# Nanobody substitutions against a clostridial PH domain-containing protein

Target, a PH domain-containing protein from Clostridia, or possibly one domain of it: MKIWARVRKNNKTTEQDVVEIPQKDASEVEDWHEALCELCSKLNLSRPVILDKHVNELLRFSHTVFRPDDFMEQVTFDRLEVELF

Starting nanobody (VHH): EVQLVESGGGLVQPGGSLTLSCAASGFTVSSYGMAWYRQAPGKKRELVAYISSSGGVYYMDSVKGRFTISRDNAKNSVYLQMNSLRAEDTAVYYCAKLKYDYGALFSSSVAYWGQGTLVTVSS

Modelled complex:
């Protein structure tokens, strides 16, 4: 499965990247923090806090959004969009 | 054998304070993400506060500024200081050891739950 991340600011994508993980779909992911590790490293970001709402959105819609409040450190972007394909 | 034993719950008036404690055995609390969850009657269990192995903290908005999570590595314990308590804070509070050190705060990421300690905020 592939994970696409886009850093969004002022309605523009400022950074983006794609990684592939061995799981076939979202239901096979046990550790979402590990699954996002390479993406966040490539984007030079700390990993966001991952709540039930994010996991449910990934399972149901193959998409979720992390907002600045989802990061334990201060961030300068408006949101991190994550999509599975 | 992993064990988490919560204490410090009780009856308190609105505006009051309580300190919850979680004594851990069978693992080192400083090596894992630790959290407090709560469950009010008729509601699902929800995250309250989280502390990472590195000392990073996260709070749900409803408790931010009122609650403080901390740990004492020498006592292998985690604490929740609760100030300015409100009726909506009434719940059973659970200490949780997470499967992973950081950020994974969804329900299936909890490895072990404590038995819970009841907090009642009532006049």
């Amino acid at each position: 499965m592939k994970i696409w991340a886009r850093v969004r600011k002022n309605n523009k994508t400022t950074e983006q990247d794609v990684v592939e993980i061995p799981q076939k779909d979202a239901s096979e992911v046990e550790d979402w923090h590990e699954a996002l590790c390479e993406l966040c490293s490539k984007l030079n970001l700390s990993r966001p806090v991952i709540l039930d709402k994010h996991v449910n959105e990934l399972l149901r819609f193959s998409h979720t959004v992390f907002r600045p409040d989802d990061f334990m450190e201060q961030v300068t972007f408006d949101r991190l969009e994550v999509e599975l394909f | 054998e992993v064990q988490l034993v919560e204490s410090g719950g009780g009856l308190v008036q609105p505006g009051g304070s309580l300190t919850l404690s979680c004594a851990a055995s069978g693992f080192t609390v400083s090596s894992y993400g630790m959290a407090w969850y709560r469950q009010a009657p008729g509601k699902k269990r929800e995250l309250v506060a989280y502390i990472s192995s590195s000392g990073g903290v996260y709070y749900m908005d409803s408790v931010k500024g009122r609650f403080t999570i901390s740990r004492d590595n020498a006592k292998n314990s985690v604490y929740l200081q609760m100030n300015s308590l409100r009726a909506e804070d009434t719940a059973v509070y659970y200490c949780a050891k997470l499967k992973y050190d950081y950020g994974a705060l969804f329900s299936s990421s909890v490895a072990y739950w404590g038995q819970g300690t009841l907090v009642t905020v009532s006049s």

The site centred on the target's P48–L51 loop, flanked by helical residues W32, H33, D52, V55, D69 and D70 and loop residues E30, D31 and M72. The binder's CDR3 lay along this loop, hydrogen-bonding backbone to backbone with target I50, while CDR2 covered target V49 and M72. Numbering is sequential along each chain and follows no antibody scheme.

All structures and binding effects were computed, with nothing measured experimentally. Each mutant was built on, and compared with, the best design so far, called the baseline.

## 1. F106P

Binder F106, in CDR3, lay against target W32, I50, L51, D52 and V55 and shared a backbone hydrogen bond with I50. Proline left the nanobody a weaker predicted binder. No reliable pose emerged, but proline lacks an amide hydrogen and restricts the backbone, so it may have disturbed that pairing.

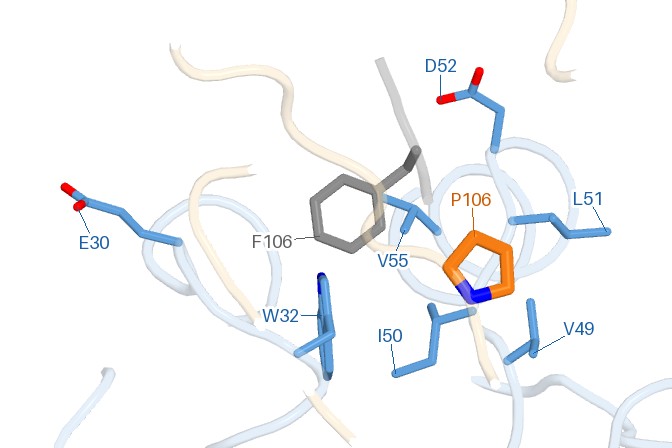
F106P overlaid on the baseline pose, with the old side chain gray, the new one orange and target residues, including W32, I50 and V55, blue. Dashes in these pictures mark polar contacts in a single prediction; the discussion ignores those that don't recur across predictions.

## 2. F106I

Isoleucine replaced the same ring beside target W32 and V55. The resulting nanobody was predicted to bind more loosely than the baseline. It could not be placed with confidence; perhaps a side chain branching so near the backbone fitted poorly.

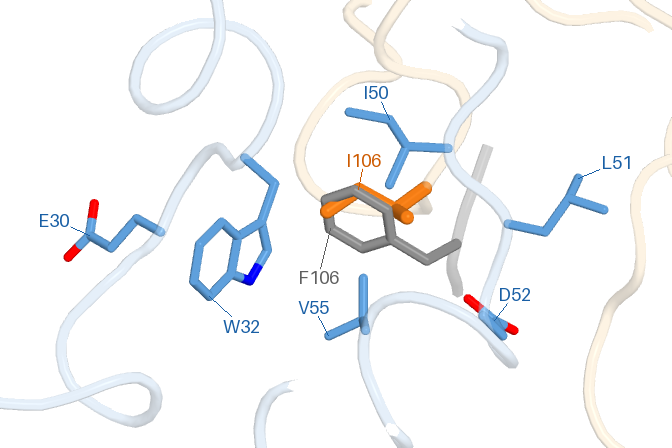
F106I beside target W32, I50, L51 and V55.

## 3. Y100N

Binder Y100, in CDR3, rested against target D31. Here, asparagine reduced predicted binding. The pose was uncertain, though a short amide would plausibly cover less of this edge of the site than a ring.

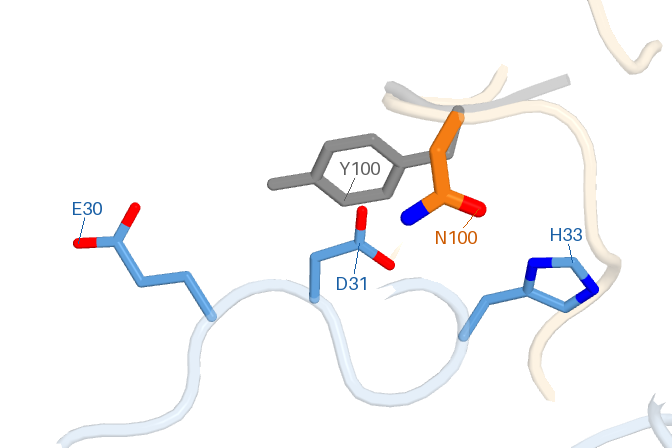
Y100N overlaid on the baseline pose near target E30, D31 and H33.

## 4. Y102R

Binder Y102, also in CDR3, contacted target H33 and R47. Arginine made for a weaker binder in the prediction. No dependable pose was found, but a positive charge close to target R47 could have been unfavorable.

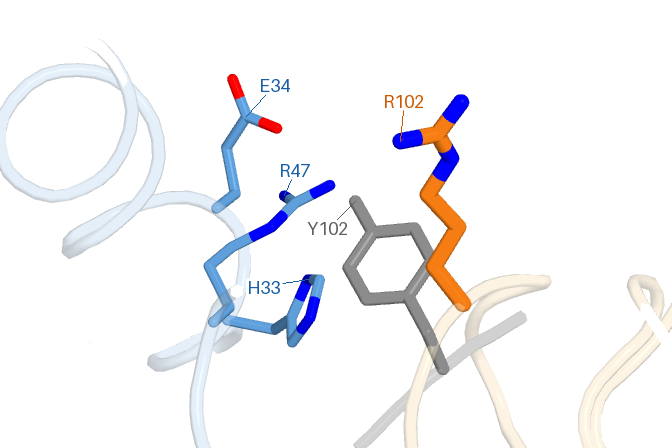
Y102R overlaid on the baseline pose near target H33, E34 and R47.

## 5. F106L

Leucine was evaluated in place of binder F106, against target W32, I50 and V55, and the mutant was computed to bind more loosely than the baseline. Its placement was unresolved. As with isoleucine, hydrophobicity alone apparently could not stand in for the ring.

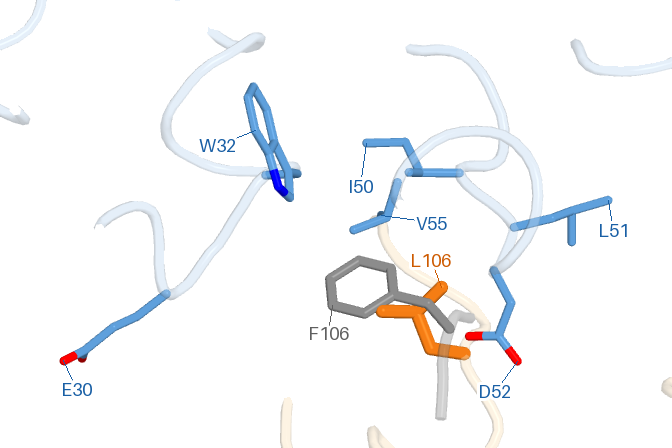
F106L among target W32, I50, D52 and V55.

## 6. S107T

Binder S107, in CDR3, hydrogen-bonded to target D52 through both backbone and side chain. Threonine boosted predicted binding and entered the baseline. It kept those bonds and also packed against D52, suggesting that its methyl group added useful contact without displacing the hydroxyl.

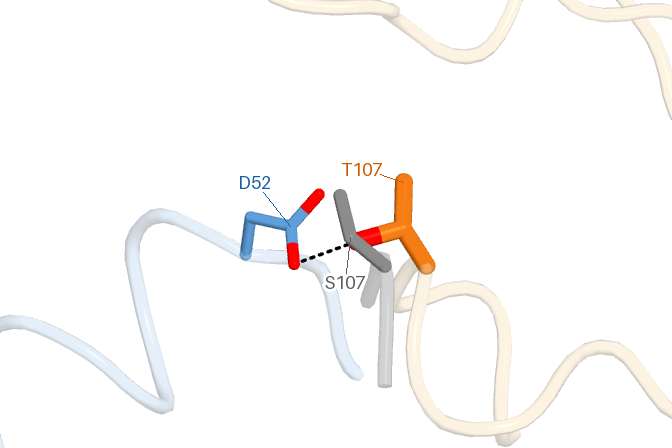
S107T next to target D52.

## 7. G103I

Binder G103, in CDR3, made a main-chain hydrogen bond with target I50. Isoleucine left a far weaker predicted binder, with no trustworthy pose. The close approach of the two backbones may depend on glycine's small size or conformational freedom.

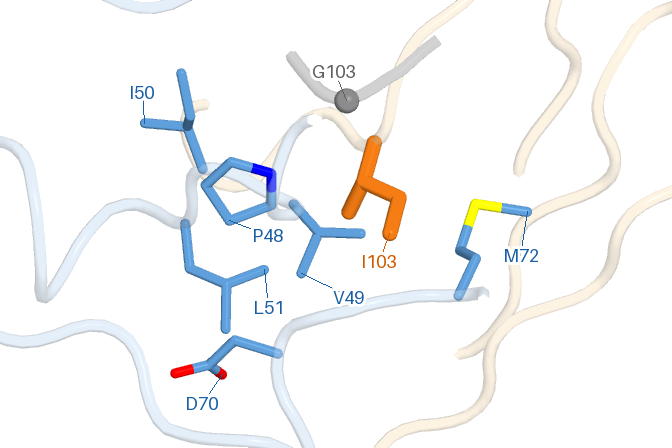
G103I overlaid on the baseline pose near target P48, V49, I50 and M72.

## 8. Y102L

In the current baseline, binder Y102 touched target R47 and M72, and its backbone hydrogen-bonded to H33. With leucine there, the nanobody was predicted to bind far more loosely. The complex was too uncertain to interpret, although a branched, wholly nonpolar group might suit the neighborhood of target H33 and R47 poorly.

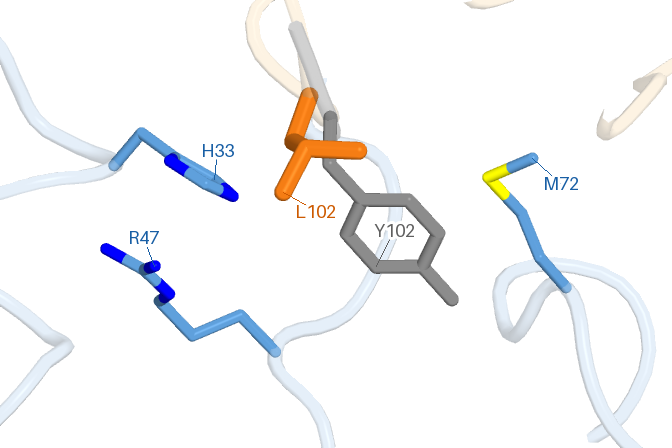
Y102L with target H33, R47 and M72.

## 9. F106A

Binder F106 still contacted target W32, I50, L51, D52 and V55. Trimming it to alanine boosted modelled binding, and the substitution was carried forward.

A106 retained only the backbone bond to target I50 and contact with D52, while binder Y58 gained contact with target D70. These contacts do not readily explain the gain. Possibly a methyl group let the binder settle differently without the awkward shapes of leucine or isoleucine.

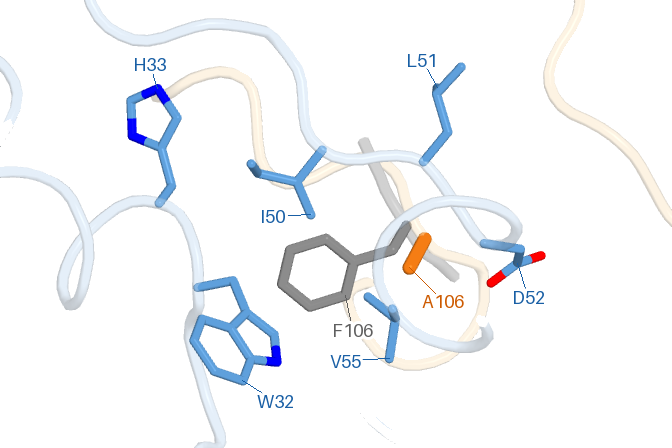
F106A facing target W32, I50, D52 and V55.

## 10. Y102S

By now binder Y102 packed only against target H33. Serine left the nanobody a stronger predicted binder and joined the baseline. S102 preserved the H33 contact, so the ring was apparently dispensable. A small, neutral, polar group may fit here more easily than tyrosine, arginine or leucine.

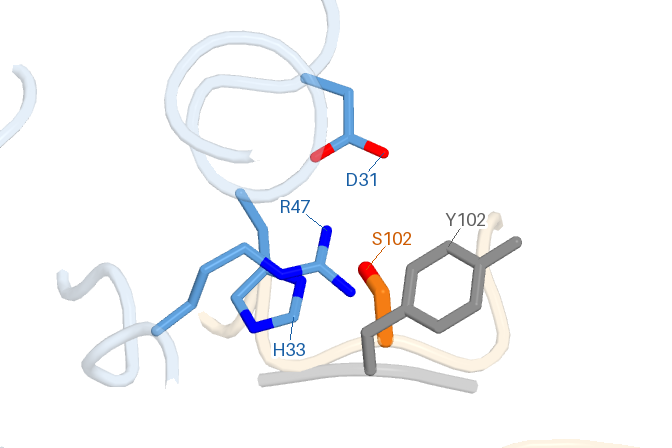
Y102S near target D31, H33 and R47.

## 11. S108F

Binder S108, in CDR3, only grazed target D52. When phenylalanine was evaluated there, predicted binding was far looser than the baseline's. No convincing pose remained. The ring may have crowded the interface or reshaped CDR3, since little contact with the target need not mean room to grow.

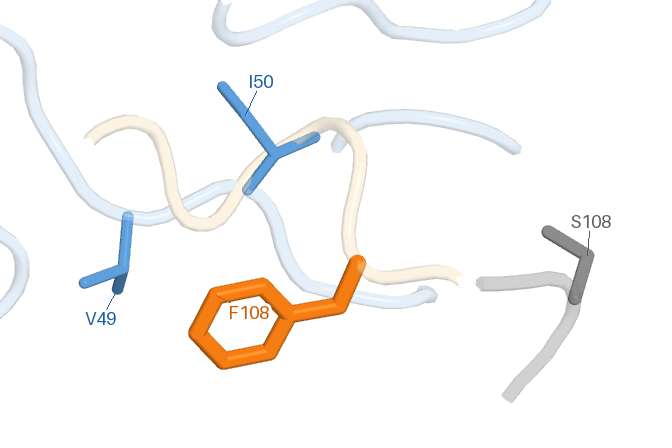
S108F overlaid on the baseline pose near target V49 and I50.

## 12. A106Y

Binder A106 touched target D52 and paired with the I50 backbone. In this binder, tyrosine boosted predicted binding and was kept.

The ring restored packing against target W32, I50, L51 and V55, retained alanine's contacts, and added hydrogen bonds to the backbone of target E30 and W32. Elsewhere, binder M60 replaced binder L47 against target L51, and binder K64 lost its salt bridge to target D69. Tyrosine probably suited the site because its flat ring covered the hydrophobic patch while its hydroxyl reached backbone groups that phenylalanine could not hydrogen-bond to.

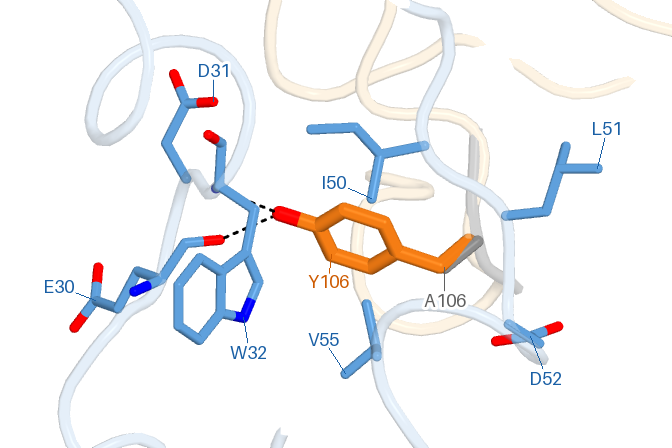
A106Y among target E30, W32, I50, L51 and V55.

## 13. S102D

Binder S102 sat against target H33. Aspartate left a weaker predicted binder, even though it kept that contact, hydrogen-bonded to H33 and formed a salt bridge with target R47. The cost of desolvating a carboxylate, perhaps with repulsion from target D31, may have outweighed the new bonds.

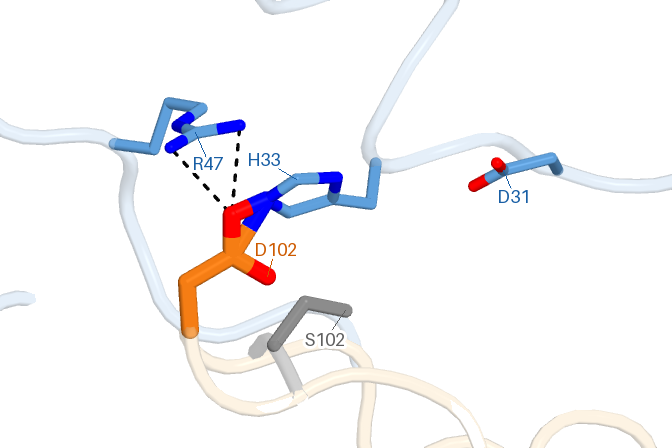
S102D beside target D31, H33 and R47.

## 14. G56N

Binder G56, in CDR2, made only glancing contact with target M72. The asparagine mutant was predicted to bind about as tightly as the baseline, which kept glycine. N56 engaged M72 just as lightly, so the amide seemed to add little.

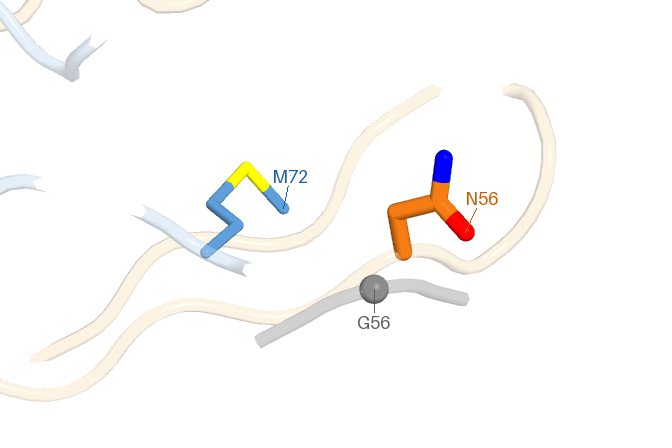
G56N near target M72.

## 15. G56S

Serine replaced the same glycine at the fringe of target M72. It did not appreciably alter computed binding and was not retained. Contact stayed marginal, consistent with a peripheral position that tolerates small polar residues.

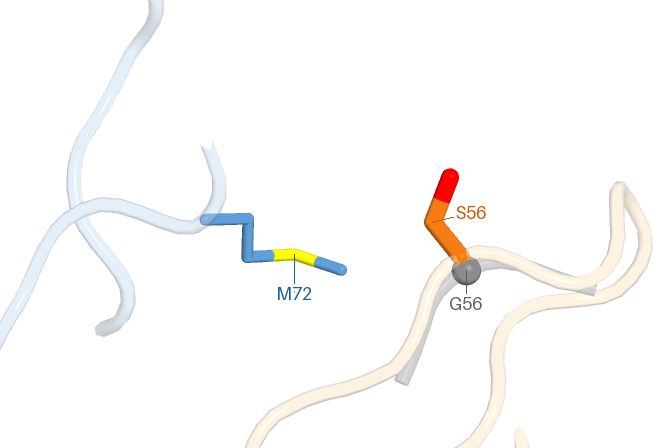
G56S near target M72.

## 16. L105P

Binder L105, in CDR3, leaned on target V49 and shared a backbone hydrogen bond with I50. Proline left a far weaker predicted binder.

P105 still touched V49, but the bond was gone, as expected without an amide hydrogen. Binder Y58 exchanged its contacts with target D69, D70 and M72 for one with L51. Binder Y100 gained a hydrogen bond to target E30, and binder A104 met target H33. Breaking the backbone pairing probably shifted the wider interface, and the new contacts did not compensate.

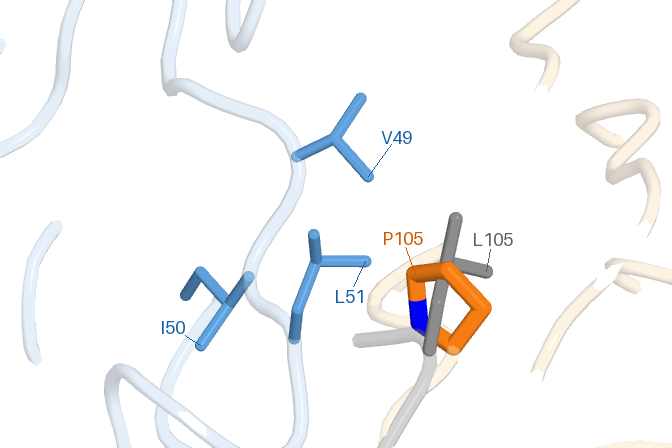
L105P against target V49, I50 and L51.

## 17. Y58A

Binder Y58, in CDR2, contacted target V49, D70 and M72 and hydrogen-bonded to the D69 backbone. With alanine, the nanobody was predicted to bind far more loosely than the baseline. A58 scarcely reached V49, and binder L47 replaced binder M60 against target L51. Losing both ring and hydroxyl likely removed a major CDR2 anchor.

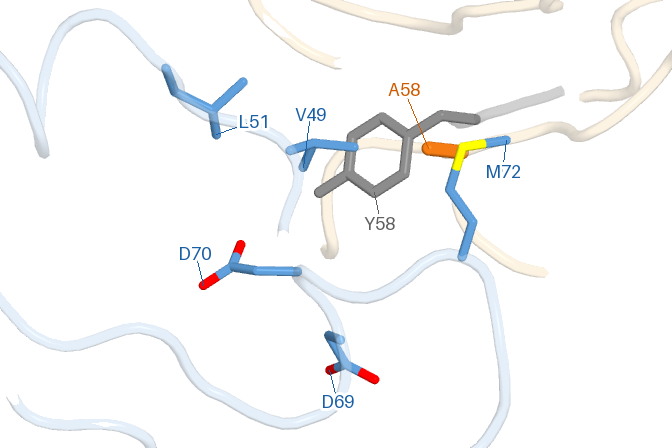
Y58A with target V49, D69, D70 and M72.

## The final design and what the target favors

The best design carried Y102S, F106Y (by way of alanine) and S107T. It had a confidently modelled interface and was predicted to bind far better than the start.

Final sequence: EVQLVESGGGLVQPGGSLTLSCAASGFTVSSYGMAWYRQAPGKKRELVAYISSSGGVYYMDSVKGRFTISRDNAKNSVYLQMNSLRAEDTAVYYCAKLKYDSGALYTSSVAYWGQGTLVTVSS

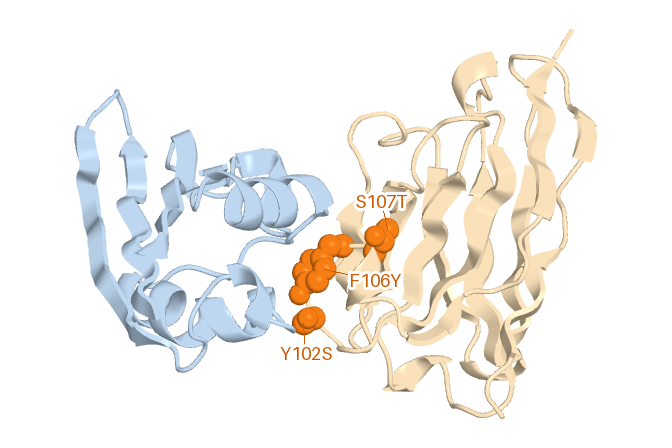
The final complex, with the target pale blue, the binder pale orange and the side chains that differ from the start as orange spheres.

The predictions favored a CDR3 whose backbone paired with target I50 through binder positions 103, 105 and 106, with glycine at 103 and leucine at 105. Tyrosines at binder 106 and 58 appeared to anchor this arrangement, each combining ring packing with hydrogen bonding to the target backbone. Around them, the binder did best with threonine at 107 against target D52, tyrosine at 100 against target D31, and a small, neutral serine at 102 against target H33. Binder position 56 accepted glycine, serine or asparagine about equally.

The predictions argued against proline at binder 105 or 106, branched aliphatic residues at 106, bulk at 103 or 108, and removing the rings at 58 or 100. At 102 they disfavored leucine and either charge, even when that charge formed a salt bridge.